# Designing a nanobody against a Brevibacterium DUF2218 protein

The target is a DUF2218 domain-containing protein from Brevibacterium.

Target sequence: MTEDNAAVAQTPETPTSPVNHHIPHTVESRALVPTERPGRYGKQLAAHMGRKVPATWDEVTQTGVITFFDEAARARLAATDDGLDMTMTAIDAAALDRFEWVLGIHLIRFGAREDMECHWIRSDGAPGTSQTPHDLEERAKEKAAQKEAAQQQES

Starting nanobody, numbered sequentially along the chain: QVQLVESGGGLVQTGGSLRLSCAASGRTFSTLTMGWFRQAPGKEREFVSSISPDGGSTFYANSVKGRFTISRDNAKNTVYLQMNSLKAEDTAVYYCAASLHRYSWLADPDDVDYWGQGTQVTVSS

Backbone model:
Amino acid sequence: MTEDNAAVAQTPETPTSPVNHHIPHTVESRALVPTERPGRYGKQLAAHMGRKVPATWDEVTQTGVITFFDEAARARLAATDDGLDMTMTAIDAAALDRFEWVLGIHLIRFGAREDMECHWIRSDGAPGTSQTPHDLEERAKEKAAQKEAAQQQES
Amino acid sequence: QVQLVESGGGLVQTGGSLRLSCAASGRTFSTLTMGWFRQAPGKEREFVSSISPDGGSTFYANSVKGRFTISRDNAKNTVYLQMNSLKAEDTAVYYCAASLHRYSWLADPDDVDYWGQGTQVTVSS
């Protein structure tokens, strides 16, 4: 019977998976990250995020879309003459804070040789979050300390 | 230093419920992003859910949204995963996870700073 075979083939589209709520995105922020390689970093960022959440990169338009979880946030990426332009919309300010950080920290890690910084500006002009080389150093120190403590506990 | 110990796993029939707990030792629990991952036999460890340090933001993998609820009690240094409407596909070892970064989303295992040892959940027909 085709329904049984269709059920095996219909893995991602079945509406019986997690309950979907349409929660409108009510907050927005933007970051323009100067770089000579906006397309390269945009593609890399979309590919990395795509291992965990839906993400696409269009080679023709040099744009991408990343959808975080059940649409808690959505990022649009565009390679421009001025750098990588990123717009984030989210269901609330807490989601915006989180996904600005997630996207920005990964981007500046990819662009660490350029000493990239990512600074988000909210749509009302207020500053959002920022990600800097200092944040990368602090994370590396934390991971090194955690790894050393785990090895000592095993000894 | 943070140590994480899971409990509450076991055998349950399809449609049933279980509540997992993860007790954390350490004075920094209230600053950690906490979460749950799971690993079924022969599969990679996958994200299940995460919760921000103050409990105000929660995120769920699509496969569990609407059925699982993550919560935390910072006074008891404990994070919980309430699992309802369990399916055979939920059979896995469930791992408690923590990240030092307040904005970590924990969807990537590489963002995890501390892992628990895991607790087995088996859902039978």
């Amino acid at each position: 019977m085709t329904e049984d075979n269709a059920a095996v083939a219909q893995t991602p589209e079945t509406p019986t998976s997690p309950v979907n709520h349409h929660i409108p995105h009510t907050v927005e922020s933007r970051a323009l990250v100067p770089t000579e390689r906006p397309g390269r970093y945009g593609k890399q960022l979309a590919a990395h995020m795509g291992r965990k959440v839906p993400a696409t990169w269009d080679e023709v338009t040099q744009t991408g879309v990343i959808t975080f979880f059940d649409e808690a946030a959505r990022a649009r990426l565009a390679a421009t003459d001025d750098g990588l332009d990123m717009t984030m919309t989210a269901i609330d300010a807490a989601a915006l804070d989180r996904f600005e950080w997630v996207l920005g920290i990964h981007l500046i890690r990819f662009g660490a040789r350029e000493d990239m910084e990512c600074h988000w500006i909210r749509s009302d002009g207020a500053p959002g979050t920022s990600q800097t080389p200092h944040d990368l150093e602090e994370r590396a120190k934390e991971k090194a300390a955690q790894k050393e403590a785990a090895q000592q506990q095993e000894s | 230093q943070v140590q994480l110990v899971e409990s509450g796993g076991g055998l349950v029939q399809t449609g049933g419920s279980l509540r997992l707990s993860c007790a954390a030792s350490g004075r920094t629990f209230s600053t950690l992003t906490m979460g749950w991952f799971r690993q079924a036999p022969g599969k990679e460890r996958e994200f299940v859910s995460s919760i921000s340090p103050d409990g105000g933001s929660t995120f769920y993998a699509n496969s569990v949204k609407g059925r699982f609820t993550i919560s935390r009690d910072n006074a008891k240094n404990t994070v919980y995963l309430q699992m309802n409407s369990l399916k055979a596909e939920d059979t896995a070892v469930y791992y408690c996870a923590a990240s030092l970064h307040r904005y970590s989303w924990l969807a990537d295992p590489d963002d995890v700073d501390y892992w628990g040892q895991g607790t087995q959940v088996t859902v039978s027909s």

All structures and binding effects described here come from computation, not measurement.

## Around the target's Lys52 and Phe69

The binder's Pro109, in CDR3, only grazes target Lys52. What does Pro109Arg do to the starting design, our first reference?

Predicted affinity falls, and the variant has no reliable placement on the target. Arginine may be unwelcome beside a positive lysine, or the loop may need proline's rigidity.

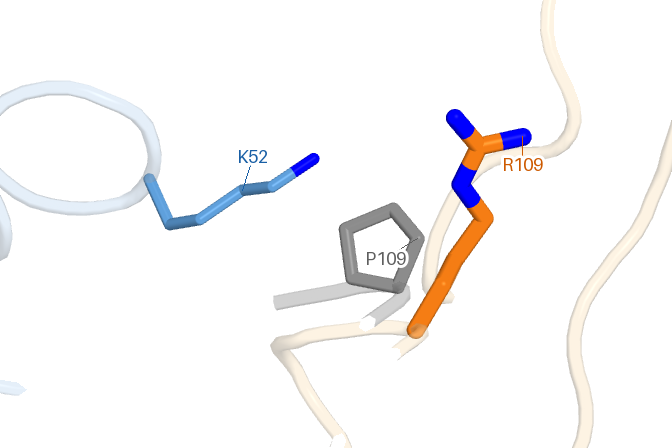
Pro109Arg near target Lys52, with the old side chain gray, the new one orange and target residues blue. The close-ups each come from a single predicted structure, whose polar contacts are dashed; a bond that most other predictions lack is treated as absent in the text.

In CDR2, Phe59 rests against target Phe69, Ala72, Arg98 and Phe99. How does Phe59Tyr, which adds a hydroxyl, compare?

Computed binding goes up, and this becomes the reference. Tyrosine keeps all those contacts except Ala72, while binder Tyr103 gains a hydrogen bond to target Asp97. The benefit may be indirect, since the new hydroxyl has no evident partner.

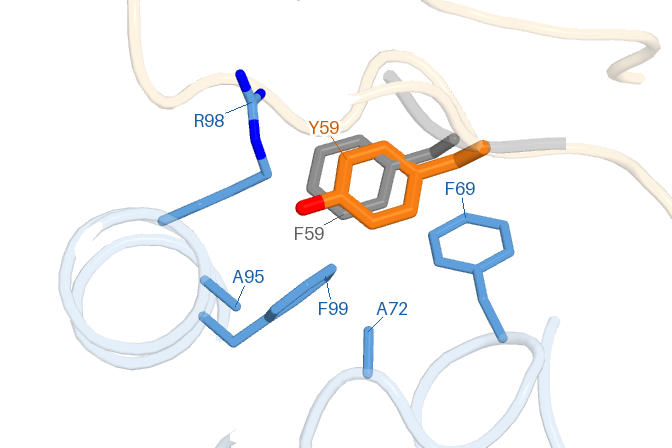
Phe59Tyr among target Phe69, Ala72, Arg98 and Phe99.

CDR3's Asp108 lightly brushes target His48, Lys52 and His106. What follows from Asp108Phe?

The modelled interface deteriorates. The ring packs against target His48, Arg51 and Lys52, but binder Tyr103 loses its hydrogen bond and Trp105 loses contact with target Lys52. The added bulk probably shifts the loop.

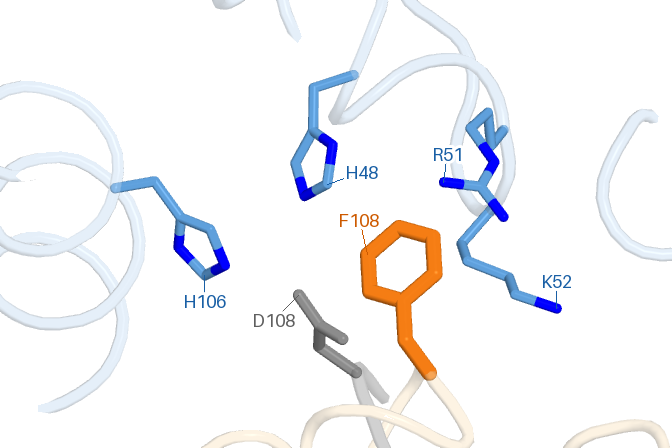
Asp108Phe beside target His48, Arg51, Lys52 and His106.

Trp105, also in CDR3, nestles among target Met49, Lys52, Val53, Phe68, Phe69 and Val102. What is the effect of Trp105Lys?

The mutation is predicted to destabilize the complex severely, and no dependable pose emerges. A slender, charged chain is probably a poor substitute for a broad ring in this largely hydrophobic pocket.

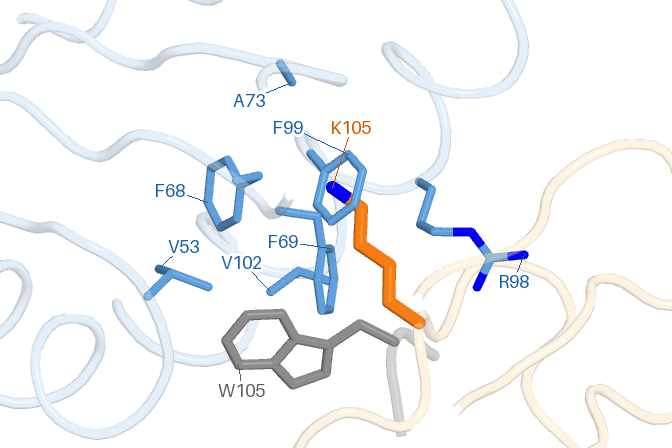
Trp105Lys, overlaid on the reference pose, near target Val53, Phe68, Phe69 and Val102.

## CDR3 along the target's helices

The binder's Asp111 makes a backbone hydrogen bond with target Arg139. What happens with Asp111Ala?

Predicted affinity falls sharply, leaving the binding mode uncertain. Alanine retains a backbone, so that bond alone does not explain the result. The acidic side chain may shape the loop or complement nearby positive charge.

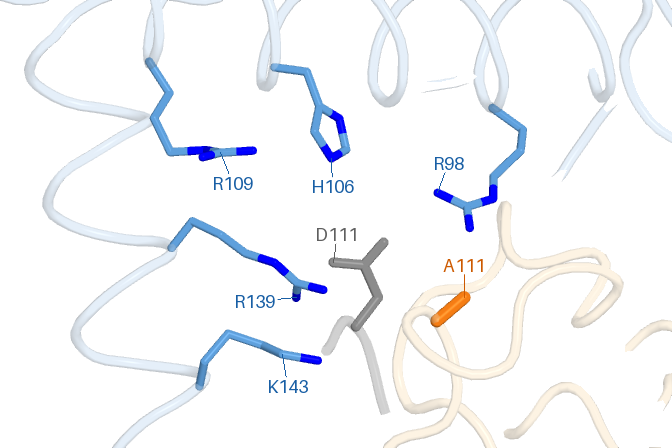
Asp111Ala near target His106, Arg109, Arg139 and Lys143.

Back at binder Trp105 and its pocket around target Phe68 and Phe69, how does Trp105Phe fare?

Computed binding goes down steeply, with no trustworthy pose. Aromatic character alone seems insufficient, and the pocket probably needs tryptophan's larger double ring.

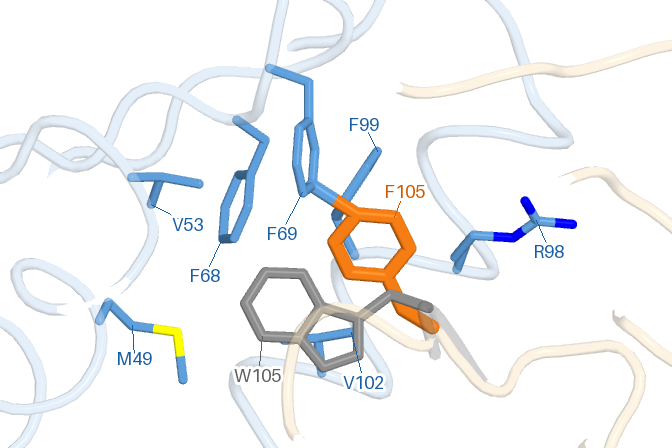
Trp105Phe among target Met49, Val53, Phe68, Phe69 and Val102.

This round returns to Asp111 and its backbone link to target Arg139. What does Asp111Phe do?

It is predicted to impair binding greatly. This happens although the ring packs against target Ile105, His106 and Arg139, and binder Asp108 gains a salt bridge to target Lys52. With small and large nonpolar replacements both costly, aspartate itself seems to matter.

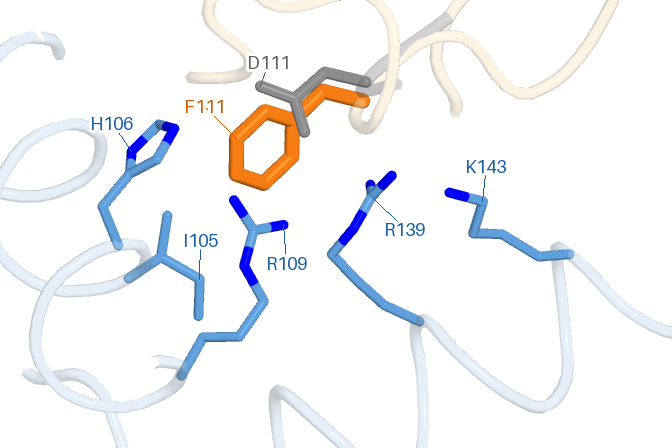
Asp111Phe beside target Ile105, His106 and Arg139.

The binder's Tyr103 lies against target Asp97, Arg98 and Trp101, hydrogen-bonding to Asp97 and, through the backbone, to Arg98. What comes of Tyr103Lys?

The modelled interface deteriorates badly, and the nanobody finds no convincing position. Lysine could in principle pair with the aspartate, but it gives up a flat packing surface and brings positive charge near the arginine.

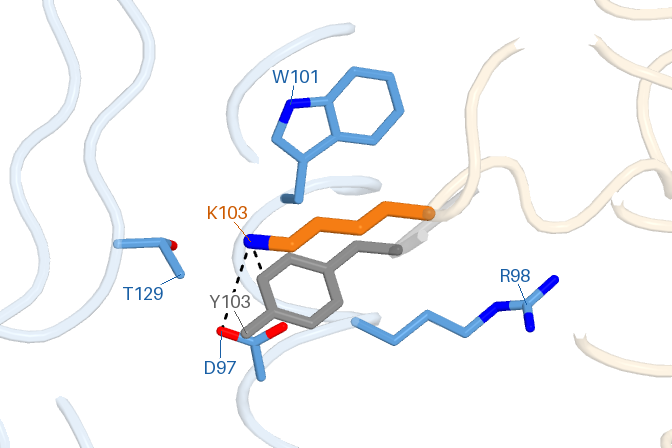
Tyr103Lys near target Asp97, Arg98 and Trp101.

Consider Trp105 again, enclosed by target residues including Met49, Val53 and Phe68. How does Trp105Arg compare?

Predicted affinity falls heavily, without a credible pose. Arginine is large and has a flat tip, but is charged. Together, the replacements suggest that the pocket requires both size and hydrophobicity.

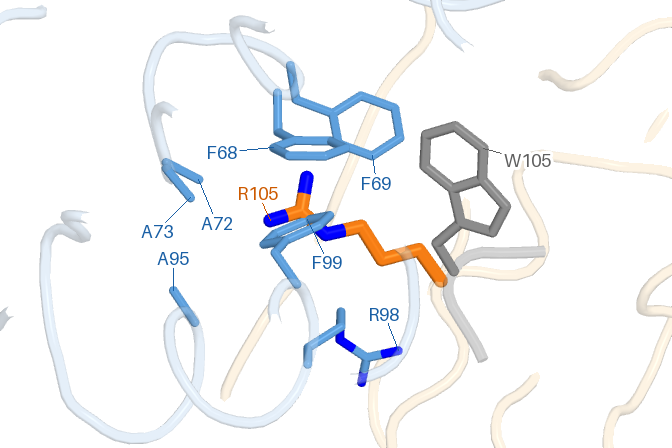
Trp105Arg, overlaid on the reference pose, near target Phe68, Phe69, Arg98 and Phe99.

Farther along CDR3, Asp113 forms a salt bridge with target Arg139. What is the result of Asp113Tyr?

The mutation is predicted to destabilize the complex markedly, and its arrangement becomes uncertain. Neutral tyrosine cannot make that salt bridge, and its bulk may add to the cost.

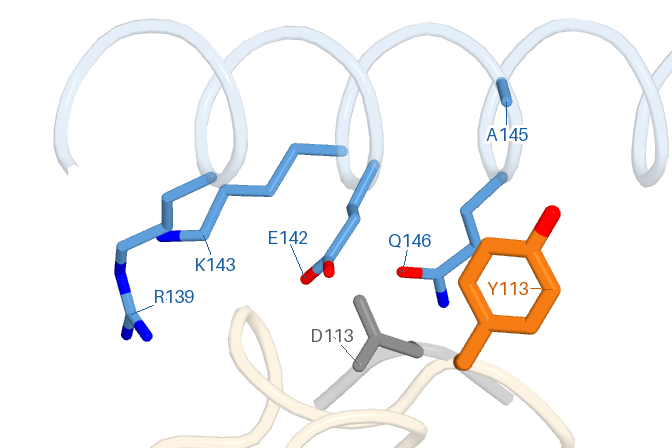
Asp113Tyr near target Arg139, Glu142, Lys143 and Gln146.

## Around the target's Arg98 and Trp101

Thr33, in CDR1, makes only glancing contact with target Arg98. What does Thr33Arg bring?

Computed binding goes far down, and no reliable pose is found. A long cation here may repel that arginine or crowd the neighbouring binder loops.

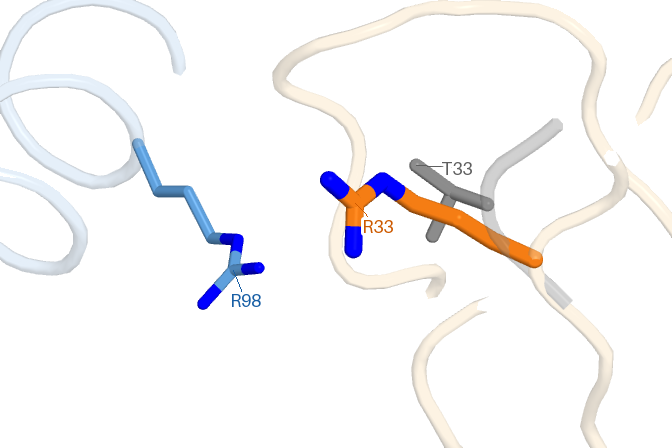
Thr33Arg beside target Arg98.

His101, in the binder's CDR3, both packs against and hydrogen-bonds to the target's Trp101. How does His101Met fare?

The modelled interface deteriorates sharply, with no settled binding mode. Flexible methionine probably reproduces neither the ring's shape nor its hydrogen bond.

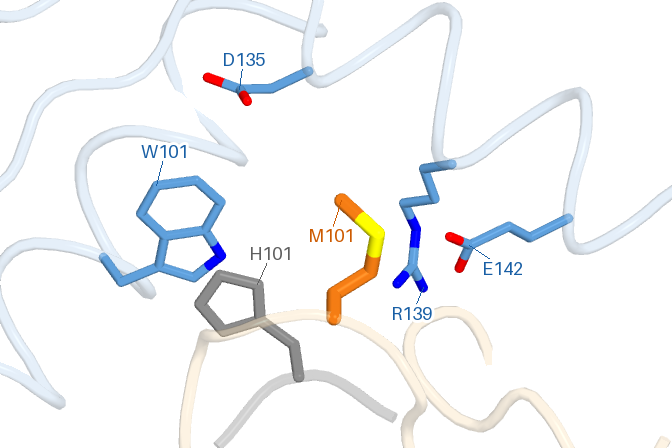
His101Met near target Trp101, Asp135, Arg139 and Glu142.

In the reference, Tyr59 packs against target Phe69, Arg98 and Phe99, Pro109 skims target Lys52, and Asp113 pairs with target Arg139. What happens with Tyr59Asp/Pro109Arg/Asp113Glu?

Predicted affinity falls steeply, and the pose is unresolved. Pro109Arg was already unfavorable alone, and putting an acid against two phenylalanines plausibly hurts too, but the contributions cannot be separated.

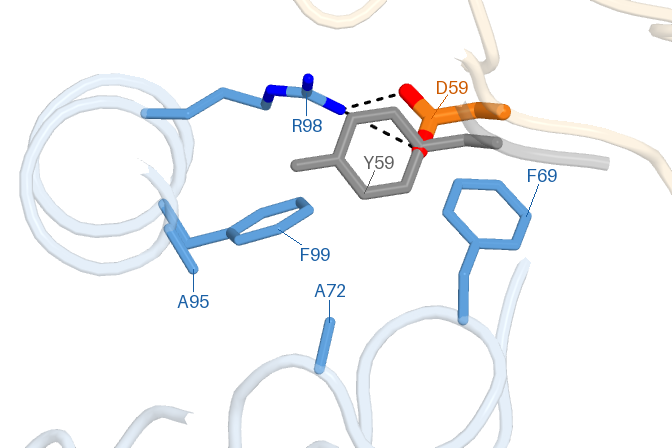
Tyr59Asp among target Phe69, Arg98 and Phe99.

The binder's Tyr103 contacts target Asp97, Arg98 and Trp101, Pro109 sits at the edge of target Lys52, and Asp110 has a backbone hydrogen bond with target Lys143. What does Tyr103Met/Pro109Val/Asp110Lys do?

The combination is predicted to impair binding severely and yields no dependable pose. It removes a ring, frees a proline-constrained backbone and reverses a charge near a target lysine. Any of these could be responsible.

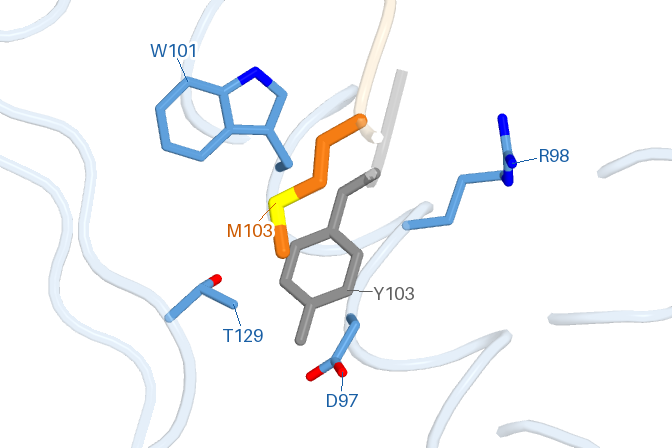
Tyr103Met near target Asp97, Arg98 and Trp101.

## CDR2 and the flanks of CDR3

Ser57, in CDR2, just reaches target Ala94. What is the effect of Ser57Gln?

Predicted affinity rises, making this the new reference. Glutamine packs against target Ala94 and Arg98 and hydrogen-bonds to both, using the backbone of Ala94. Binder Asp108 also gains a hydrogen bond to target His48. The longer polar side chain apparently spans a gap that serine could not.

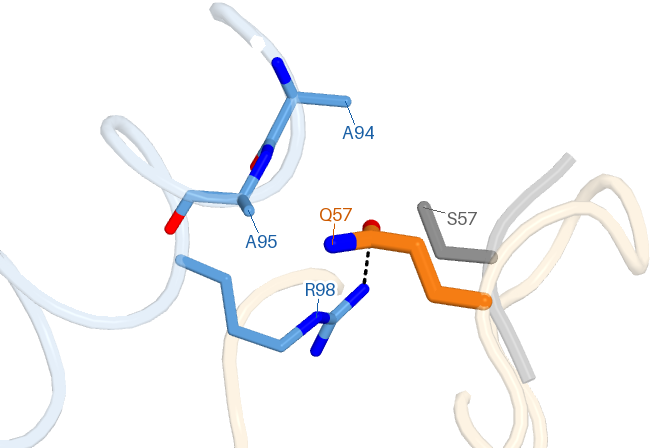
Ser57Gln beside target Ala94, Ala95 and Arg98.

Now Tyr59 rests on target Phe69, Arg98 and Phe99, Asp113 bridges to target Arg139 and Lys143, and Tyr114 packs against and hydrogen-bonds to target Gln146. How does Tyr59Ala/Asp113Glu/Tyr114Ala compare?

Computed binding goes down sharply. Ala59 retains only target Phe69, Glu113 keeps the salt bridge to Arg139 but merely packs against Glu142 and Lys143, and Ala114 touches Gln146 without the hydrogen bond. Binder Gln57 and Tyr103 also lose hydrogen bonds. New bonds from binder Val2 and Asp108 do not compensate. Losing two rings is a plausible cause, though no mutation is isolated.

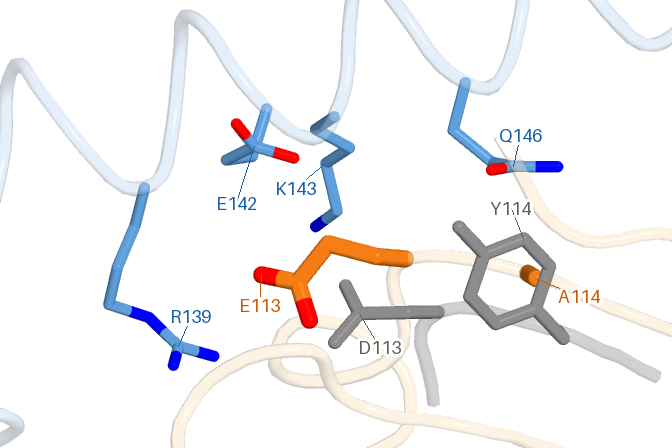
Asp113Glu/Tyr114Ala near target Arg139, Glu142, Lys143 and Gln146.

In CDR3, Ser99 grazes target Arg139, Tyr103 packs against target Asp97, Arg98 and Trp101 with hydrogen bonds to the first two, and Asp110 has its backbone bond with target Lys143. What follows from Ser99Ala/Tyr103Phe/Asp110Glu?

The modelled interface improves, and all three mutations enter the reference. Ala99 makes no lasting target contact. Phe103 keeps the packing and backbone bond while giving up the bond to Asp97, and Glu110's backbone bond is with Arg139. Binder Asp108 trades its hydrogen bond to target His48 for packing on Lys52. No single mutation can take the credit, but the ring at 103 appears to matter more than its hydroxyl.

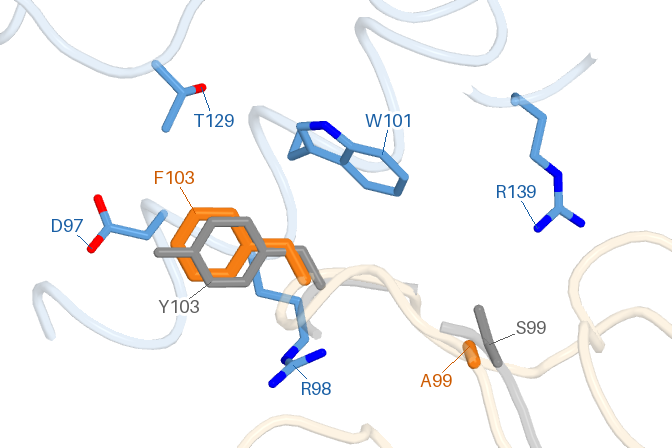
Ser99Ala/Tyr103Phe near target Asp97, Arg98, Trp101 and Arg139.

In this reference, binder Tyr114 hydrogen-bonds to target Glu142. What does Tyr114Arg do?

Predicted affinity falls. Arginine does not pair with the glutamate and only brushes target Gln146 and Ala150. Binder Gln1 gains a hydrogen bond to target Gln153, but Glu110 and Asp113 both lose their links to target Arg139, suggesting that this end of the loop shifts.

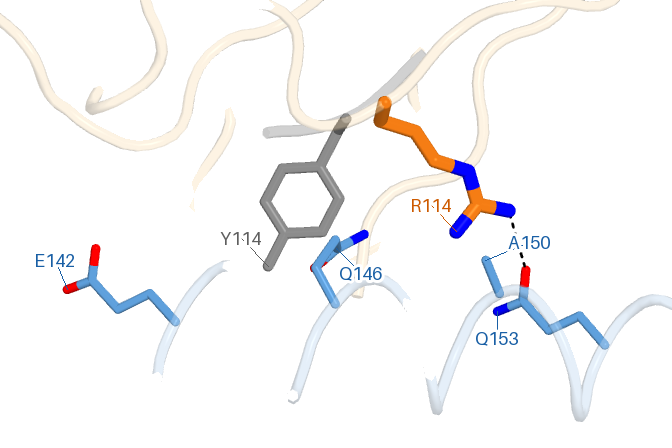
Tyr114Arg near target Glu142, Gln146, Ala150 and Gln153.

## What this target wants

The best design carries Ser57Gln/Phe59Tyr/Ser99Ala/Tyr103Phe/Asp110Glu. Its interface is confidently modelled, and its predicted binding is far better than the starting design's.

Final sequence: QVQLVESGGGLVQTGGSLRLSCAASGRTFSTLTMGWFRQAPGKEREFVSSISPDGGQTYYANSVKGRFTISRDNAKNTVYLQMNSLKAEDTAVYYCAAALHRFSWLADPEDVDYWGQGTQVTVSS

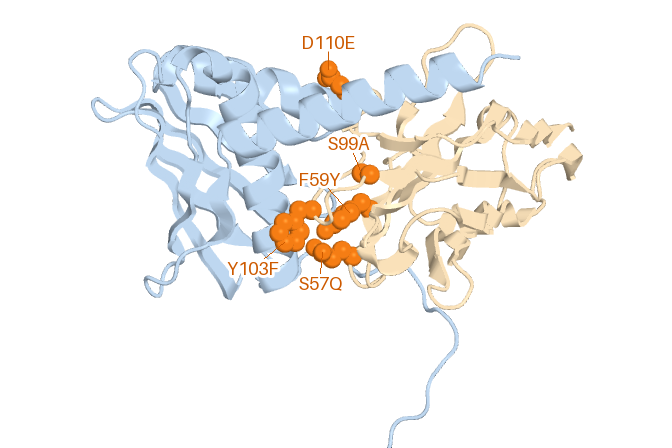
The final complex, with the target pale blue, the binder pale orange and the side chains that differ from the start as orange spheres.

The predictions favor a binder with tryptophan at 105, filling the target's hydrophobic pocket around Phe68 and Phe69. Beside it, they favor tyrosine at 59 against target Phe69, Arg98 and Phe99, and glutamine at 57 reaching target Ala94 and Arg98. The target's Trp101 is best met by histidine at binder position 101 and an aromatic ring at 103.

Toward the target's Arg139 and Lys143, the predictions favor an acidic stretch of CDR3, with aspartate at 111 and 113 and either acid at 110, followed by tyrosine at 114 to reach target Glu142. They disfavor shrinking or charging the aromatic anchors, placing arginine at 33, 109 or 114, and replacing the loop's aspartates with bulky rings, even where those rings make new contacts.